Minibinder design against a bacterial cytotoxin

The target was a bacterial cytotoxin, with this sequence: MISRNFIIPKSIQKKLKKFPKEIRAKFYWALGILLKNPSYPSLRHKKIESSEDLWEFSITMNYRAVYKLLNENTVLITNIGTHDIL

The starting minibinder had this sequence: EERRERRFFEFMYNIGEIAYILAGGNPEDFNEFKRKLRRATTPEEREEVFKEPLRKLRRQLLNDEDDEFVVDMIDDVLDVLDDEGFDKLFEFQ

The predicted pose of the binder on its target:
Amino acid sequence: MISRNFIIPKSIQKKLKKFPKEIRAKFYWALGILLKNPSYPSLRHKKIESSEDLWEFSITMNYRAVYKLLNENTVLITNIGTHDIL
Amino acid sequence: EERRERRFFEFMYNIGEIAYILAGGNPEDFNEFKRKLRRATTPEEREEVFKEPLRKLRRQLLNDEDDEFVVDMIDDVLDVLDDEGFDKLFEFQ
């Protein structure tokens, strides 16, 4: 079993609760994929050019998440939202 | 149908693995889950194989405030599966 950990701050958990439940479920799925295979095509995983340490991945066509990689093994979710806000 | 089945397996393995890791789940329980899922022959049977361990894990976490996110994750997944089914979950990209 390949293992990576993740941290979802309380503020991000609050944002998630405002999304439709289908989007929340897709976020959990996308996070699981990210932890195992960041190159999975639907993630459209990429580094954010304006920041040295931030990455983003797609939850759906319209929703994206931003994270920072801690200690080589931990994904810290720093933001989630629609493409226009991020 | 083949695409639906593959996405179903990917979804079930990913969510199940995350839930067991976060809750400190027993690795033996996760291996049994994987065996049961591989043995299931219908989509409905596979869905129930997935729901049962999530319900079990959910009950184990009821008294621990530190597991609030995992509890919310399990409840969201179970609600979507019960209300709308697996296909609805994968219509969005």

All structures and binding effects described here came from computation rather than measurement.

The first candidate combined I21L, K88F and L89F, best thought of as a predicted upgrade to binding over the start. In binder helix 5, K88 had made no stable contact, whereas F88 lay against target E22 and K26, with a backbone hydrogen bond to K26. F89 kept the leucine's contact with target A25 and also reached W29, while L21 only grazed target R4. The rings probably added buried surface, and this design became the current lead.

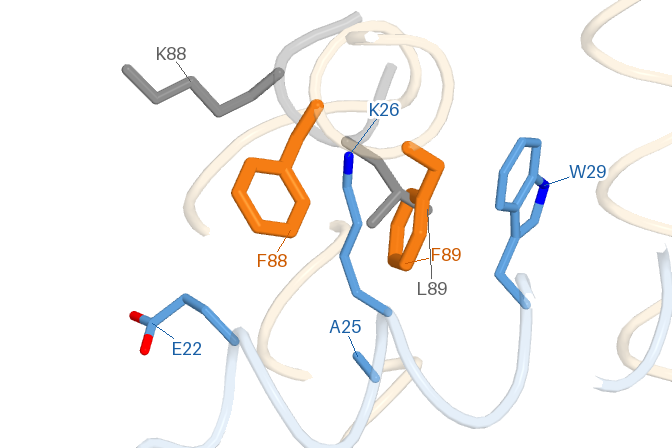
L89F and K88F beside target E22, A25, K26 and W29, with old side chains gray (overlaid on the new pose), new ones orange and target residues blue. Only one of the repeated predictions is pictured each time, with dashes for its possible hydrogen bonds; the discussion ignores those that don't recur across predictions.

What I18Q, F69I and D76Q produced was much weaker predicted binding than the current lead's. I18 had sat against target F6, L31 and G32, F69 had covered target I8, Q13, L16 and Y28, and D76 had formed a salt bridge with target R24. The candidate could not be placed reliably, so its contacts were unknown. Losing hydrophobic surface and a charge pair together was a plausible cause.

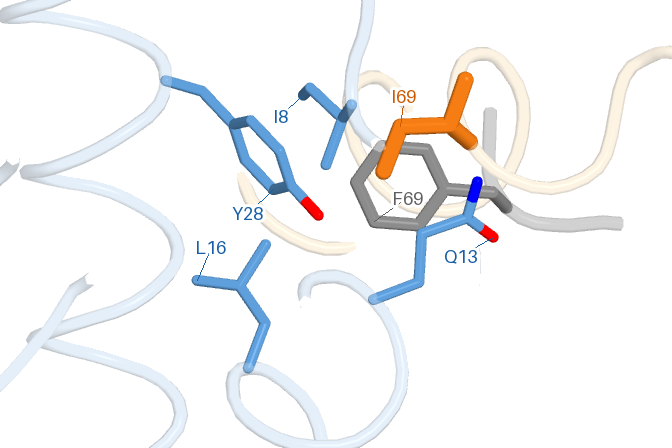
F69I with target I8, Q13, L16 and Y28.

With I15E and F89V, the binder likely ranked below the current lead. I15 in helix 1 had rested on target Y28 and W29, but the glutamate only brushed target N37. V89 retained target W29 and lost A25. The binder shifted, and its E17 lost a salt bridge to target K36. A charge probably suited this aromatic patch poorly, although the smaller valine may also have mattered.

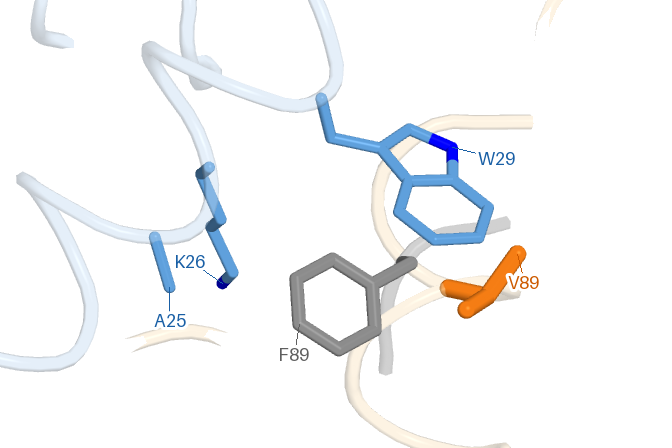
F89V near target A25, K26 and W29.

The candidate carrying F88K and F92V was predicted to associate with the target less readily than the current lead. Restoring lysine at 88 removed that position's contacts with target E22 and K26. In the binder's tail, F92 had touched target S42, while V92 met K26 instead. Binder F89 also picked up K26, but these replacements apparently did not make up for the missing rings.

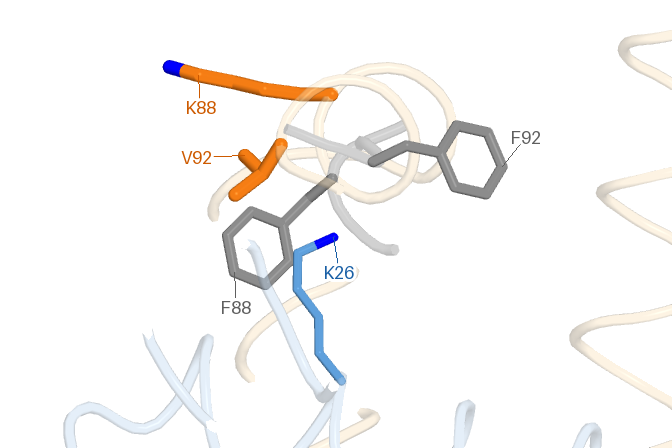
F92V and F88K around target K26, with the old binder overlaid on the new pose.

The complex bearing F11L, D79W and D83E was likely looser than the current lead's. L11 still touched target W29, as the phenylalanine had. In helix 4, W79 kept the aspartate's contact with target K21 and added E22, but E83 lost the salt bridge that D83 had made with K21. That lysine may have been better served by well-placed acids than by extra bulk.

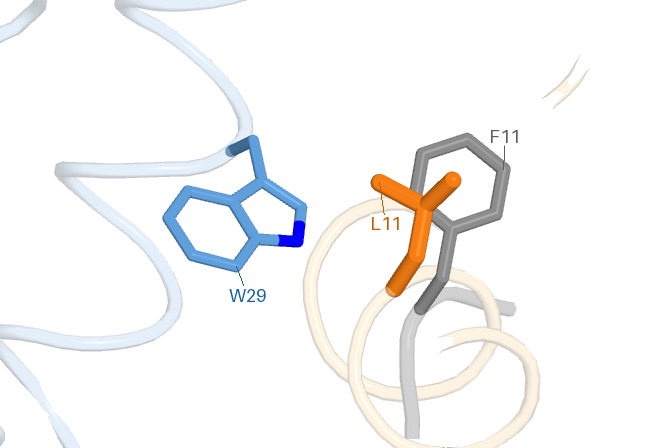
F11L next to target W29.

Once the binder underwent L22M, V80Y and E91Q, its complex was expected to form far less readily than the current lead's. L22 had touched target F6, V80 had nestled against target K21, E22 and A25, and E91 had shared a backbone hydrogen bond with target K26. No dependable binding mode emerged. Tyrosine may have been too large for the valine's space, but no structure confirmed this.

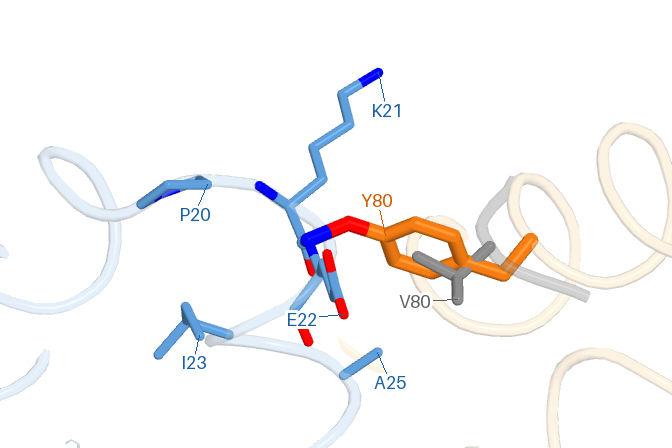
V80Y beside target P20, K21, E22, I23 and A25.

I15V, F88W and F89L amounted to a predicted downgrade from the current lead. V15 no longer reached target Y28 or W29, and L89 let go of target A25 and W29. W88 lay against target A25 and K26, without the phenylalanine's E22 contact or backbone hydrogen bond. The binder shifted, perhaps because smaller side chains left W29 poorly covered.

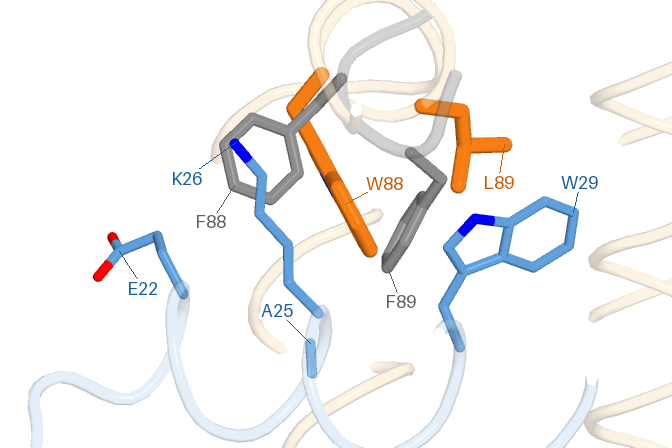
F88W and F89L with target E22, A25, K26 and W29.

F11L, D79T and F89A produced far weaker modelled binding than the current lead's. Both phenylalanines had leaned on target W29, F89 had also touched A25, and D79 had contacted target K21. The candidate's placement was too uncertain to interpret, though removing both rings from the tryptophan was a reasonable suspect.

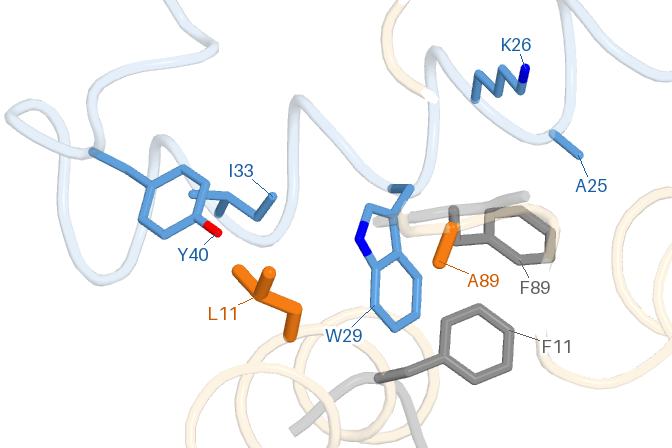
F89A and F11L near target A25, K26, W29, I33 and Y40.

With N14A and D67K, the binder likely ranked above the current lead. N14 in helix 1 had touched target G32 and K36, while A14 sat against G32 and I33. Loop position 67 made no lasting contact with either side chain. Binder L21 also gained target F6. Alanine favors helices and may have fitted snugly opposite the glycine, though the charge reversal could have contributed. This candidate became the current lead.

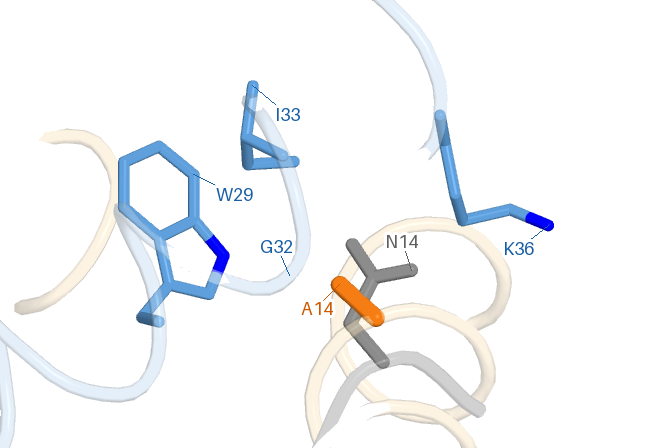
N14A facing target W29, G32, I33 and K36.

The E17W, F88E and F89M candidate was predicted to associate much less readily than the current lead. E17 had touched target L35 and paired with K36, whereas W17 touched K36 but could form no salt bridge. E88 lost target E22 and K26, and M89 kept only W29, giving up A25 and K26. The anchoring of helices 1 and 5 probably suffered together.

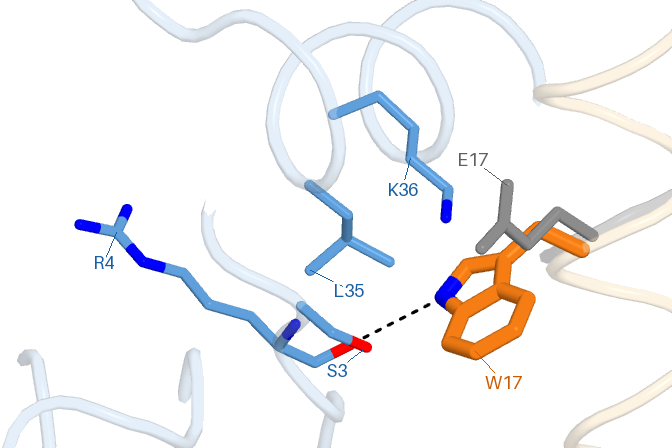
E17W beside target S3, R4, L35 and K36.

The complex with I18N, L21S and M73I was likely far looser than the current lead's. I18 had fitted against target F6, L31 and G32, but N18 merely skimmed R4, G32 and L35. S21 lost the leucine's contacts with target F6 and L35, while I73 still met target Y28 as methionine had. Small polar side chains were probably poor partners for this hydrophobic surface.

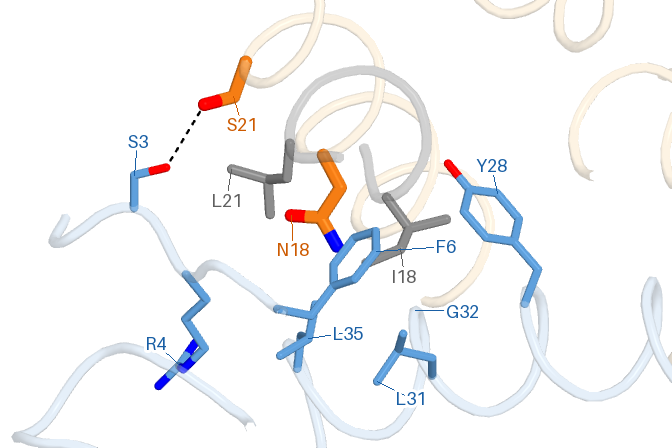
I18N and L21S with target S3, R4, F6, Y28, L31, G32 and L35.

When the binder underwent D79E and F88N, its complex was expected to form much less readily than the current lead's. E79 preserved the aspartate's salt bridge with target K21. N88, however, lost target E22 and K26, and neighboring binder F89 lost target W29. That made the removal of the ring the likelier cause, although the two swaps were not separated.

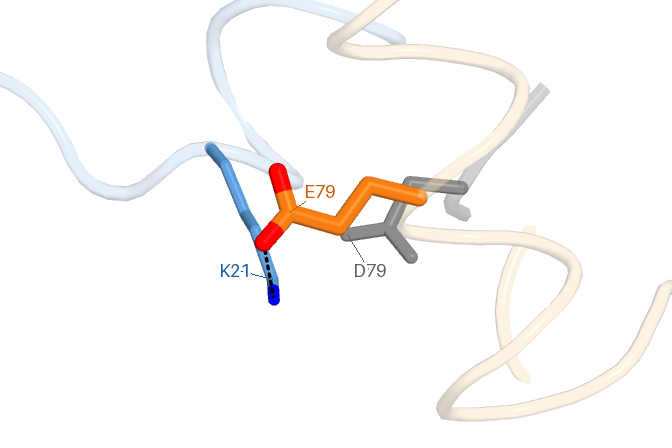
D79E next to target K21.

R7L, E10F and F92D added up to a predicted upgrade over the current lead. Neither R7 nor E10 in helix 1 had engaged the target consistently. L7 only brushed target Y40, but F10 settled among target W29, I33, K36 and Y40. D92 kept the phenylalanine's contact with target M61 and lost S42, while binder Q93 gained target T60. Filling a largely hydrophobic site with F10 seemed the best explanation, and this design became the current lead.

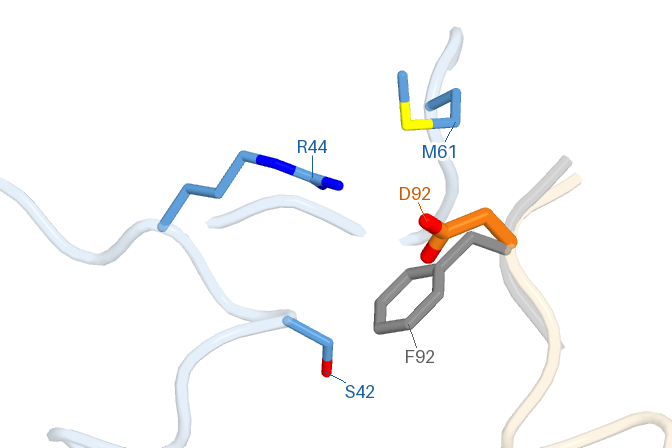
F92D near target S42, R44 and M61.

What I18L, L22F and N31R produced was much weaker predicted binding than the current lead's. L18 kept the isoleucine's contacts with target F6, L31 and G32 but lost Y28. Position 22 traded target Y28 for F6 and I8, and binder A19 lost its backbone hydrogen bond to Y28. Position 31 in helix 2 stayed off the interface. Helix 1 apparently needed the right shape around that tyrosine, beyond hydrophobicity alone.

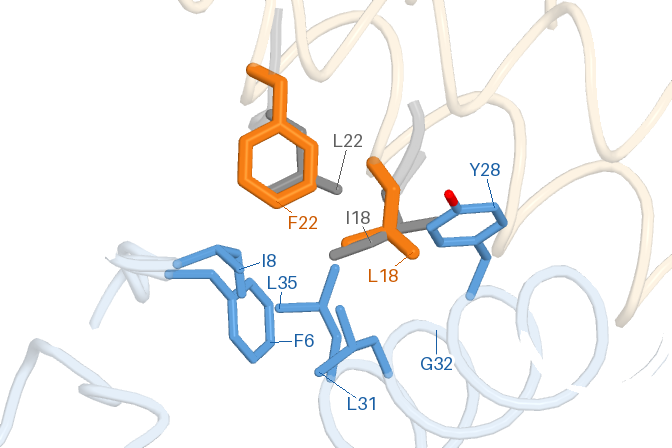
I18L and L22F with target F6, I8, Y28, L31, G32 and L35.

With E17A, L22F and E47I, the binder likely ranked far below the current lead. A17 gave up the glutamate's contact with target L35 and its salt bridge to K36, and F22 touched target F6 in place of Y28. Position 47 in helix 3 made no stable contact before or after. Binder F10 also lost target W29 and Y40, suggesting that helix 1 sat less securely.

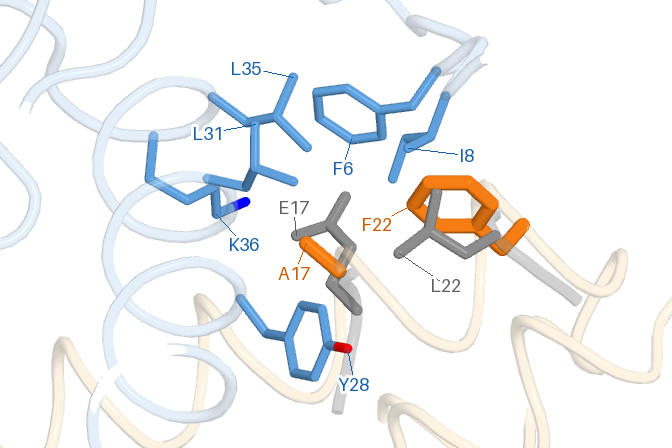
L22F and E17A near target F6, I8, Y28, L31, L35 and K36.

The A14Q, D79R and F89M candidate was predicted to associate far less readily than the current lead. A14 had touched target W29 and G32, whereas the longer Q14 met G32 and K36. R79 replaced a salt bridge to target K21 with a like charge. M89 kept target A25 and W29 and added K26, but lost the backbone hydrogen bond to W29. Crowding and repulsion may both have contributed.

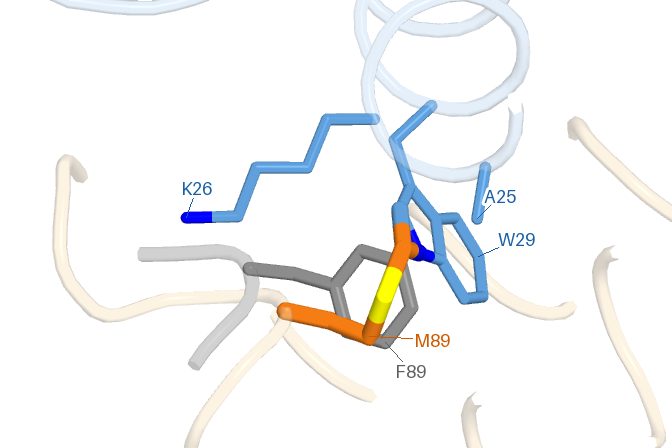
F89M beside target A25, K26 and W29.

The complex bearing L22F and E84K was likely looser than the current lead's. K84 touched target E22, replacing a close approach of like charges, which looked favorable. F22 again left target Y28 for F6 and I8, and binder L21 lost target L35. The phenylalanine may have outweighed any electrostatic benefit, so the value of E84K alone remained unknown.

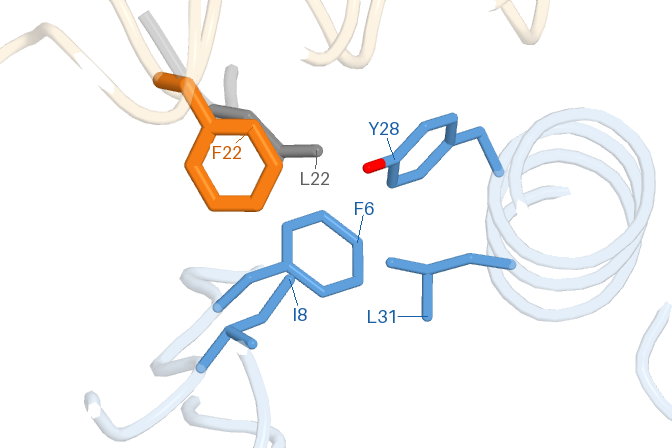
L22F with target F6, I8, Y28 and L31.

The best design overall carried R7L, E10F, N14A, I21L, D67K, K88F, L89F and F92D. It was predicted to bind far better than the start, with a confidently modelled interface, and had this sequence: EERRERLFFFFMYAIGEIAYLLAGGNPEDFNEFKRKLRRATTPEEREEVFKEPLRKLRRQLLNDEDKEFVVDMIDDVLDVLDDEGFDFFFEDQ

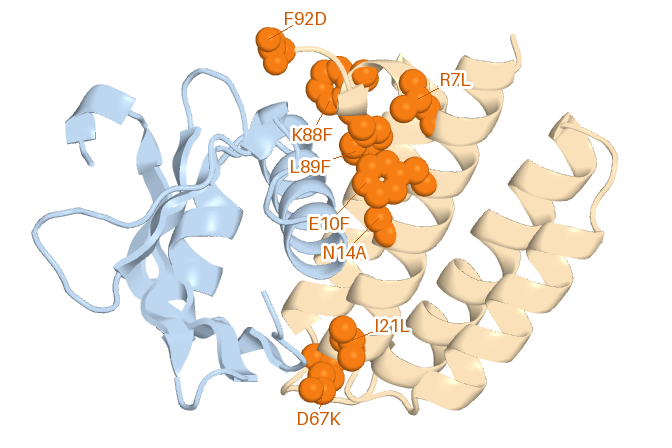
The final complex, with the target pale blue, the binder pale orange and side chains that differ from the start as orange spheres.

Because swaps always came in groups, preferences at single positions were inferences. The predictions favored a hydrophobic helix 1, with binder F10, F11 and I15 around target W29, a small A14 opposite target G32, and I18, L21 and L22 across target F6, Y28, L31 and L35. In helix 4, the best design kept F69 against target I8 and Q13, M73 against L16, F27 and Y28, and a compact V80 by A25. In helix 5, phenylalanine was favored at both 88 and 89, covering target E22, A25, K26 and W29. Around this core, the predictions favored acids facing basic residues, with binder E17 at target K36, D76 at R24, and D79 and D83 at K21.

The changes to avoid, as judged by the predictions, were polar side chains at binder positions 15, 18 and 21, extra bulk at 14, 22 and 80, replacement of F88 or F89, and loss of those salt bridges. Even conservative swaps such as I18L and F88W appeared only in candidates predicted to bind more weakly, suggesting that this target wanted a close match in shape as well as chemistry.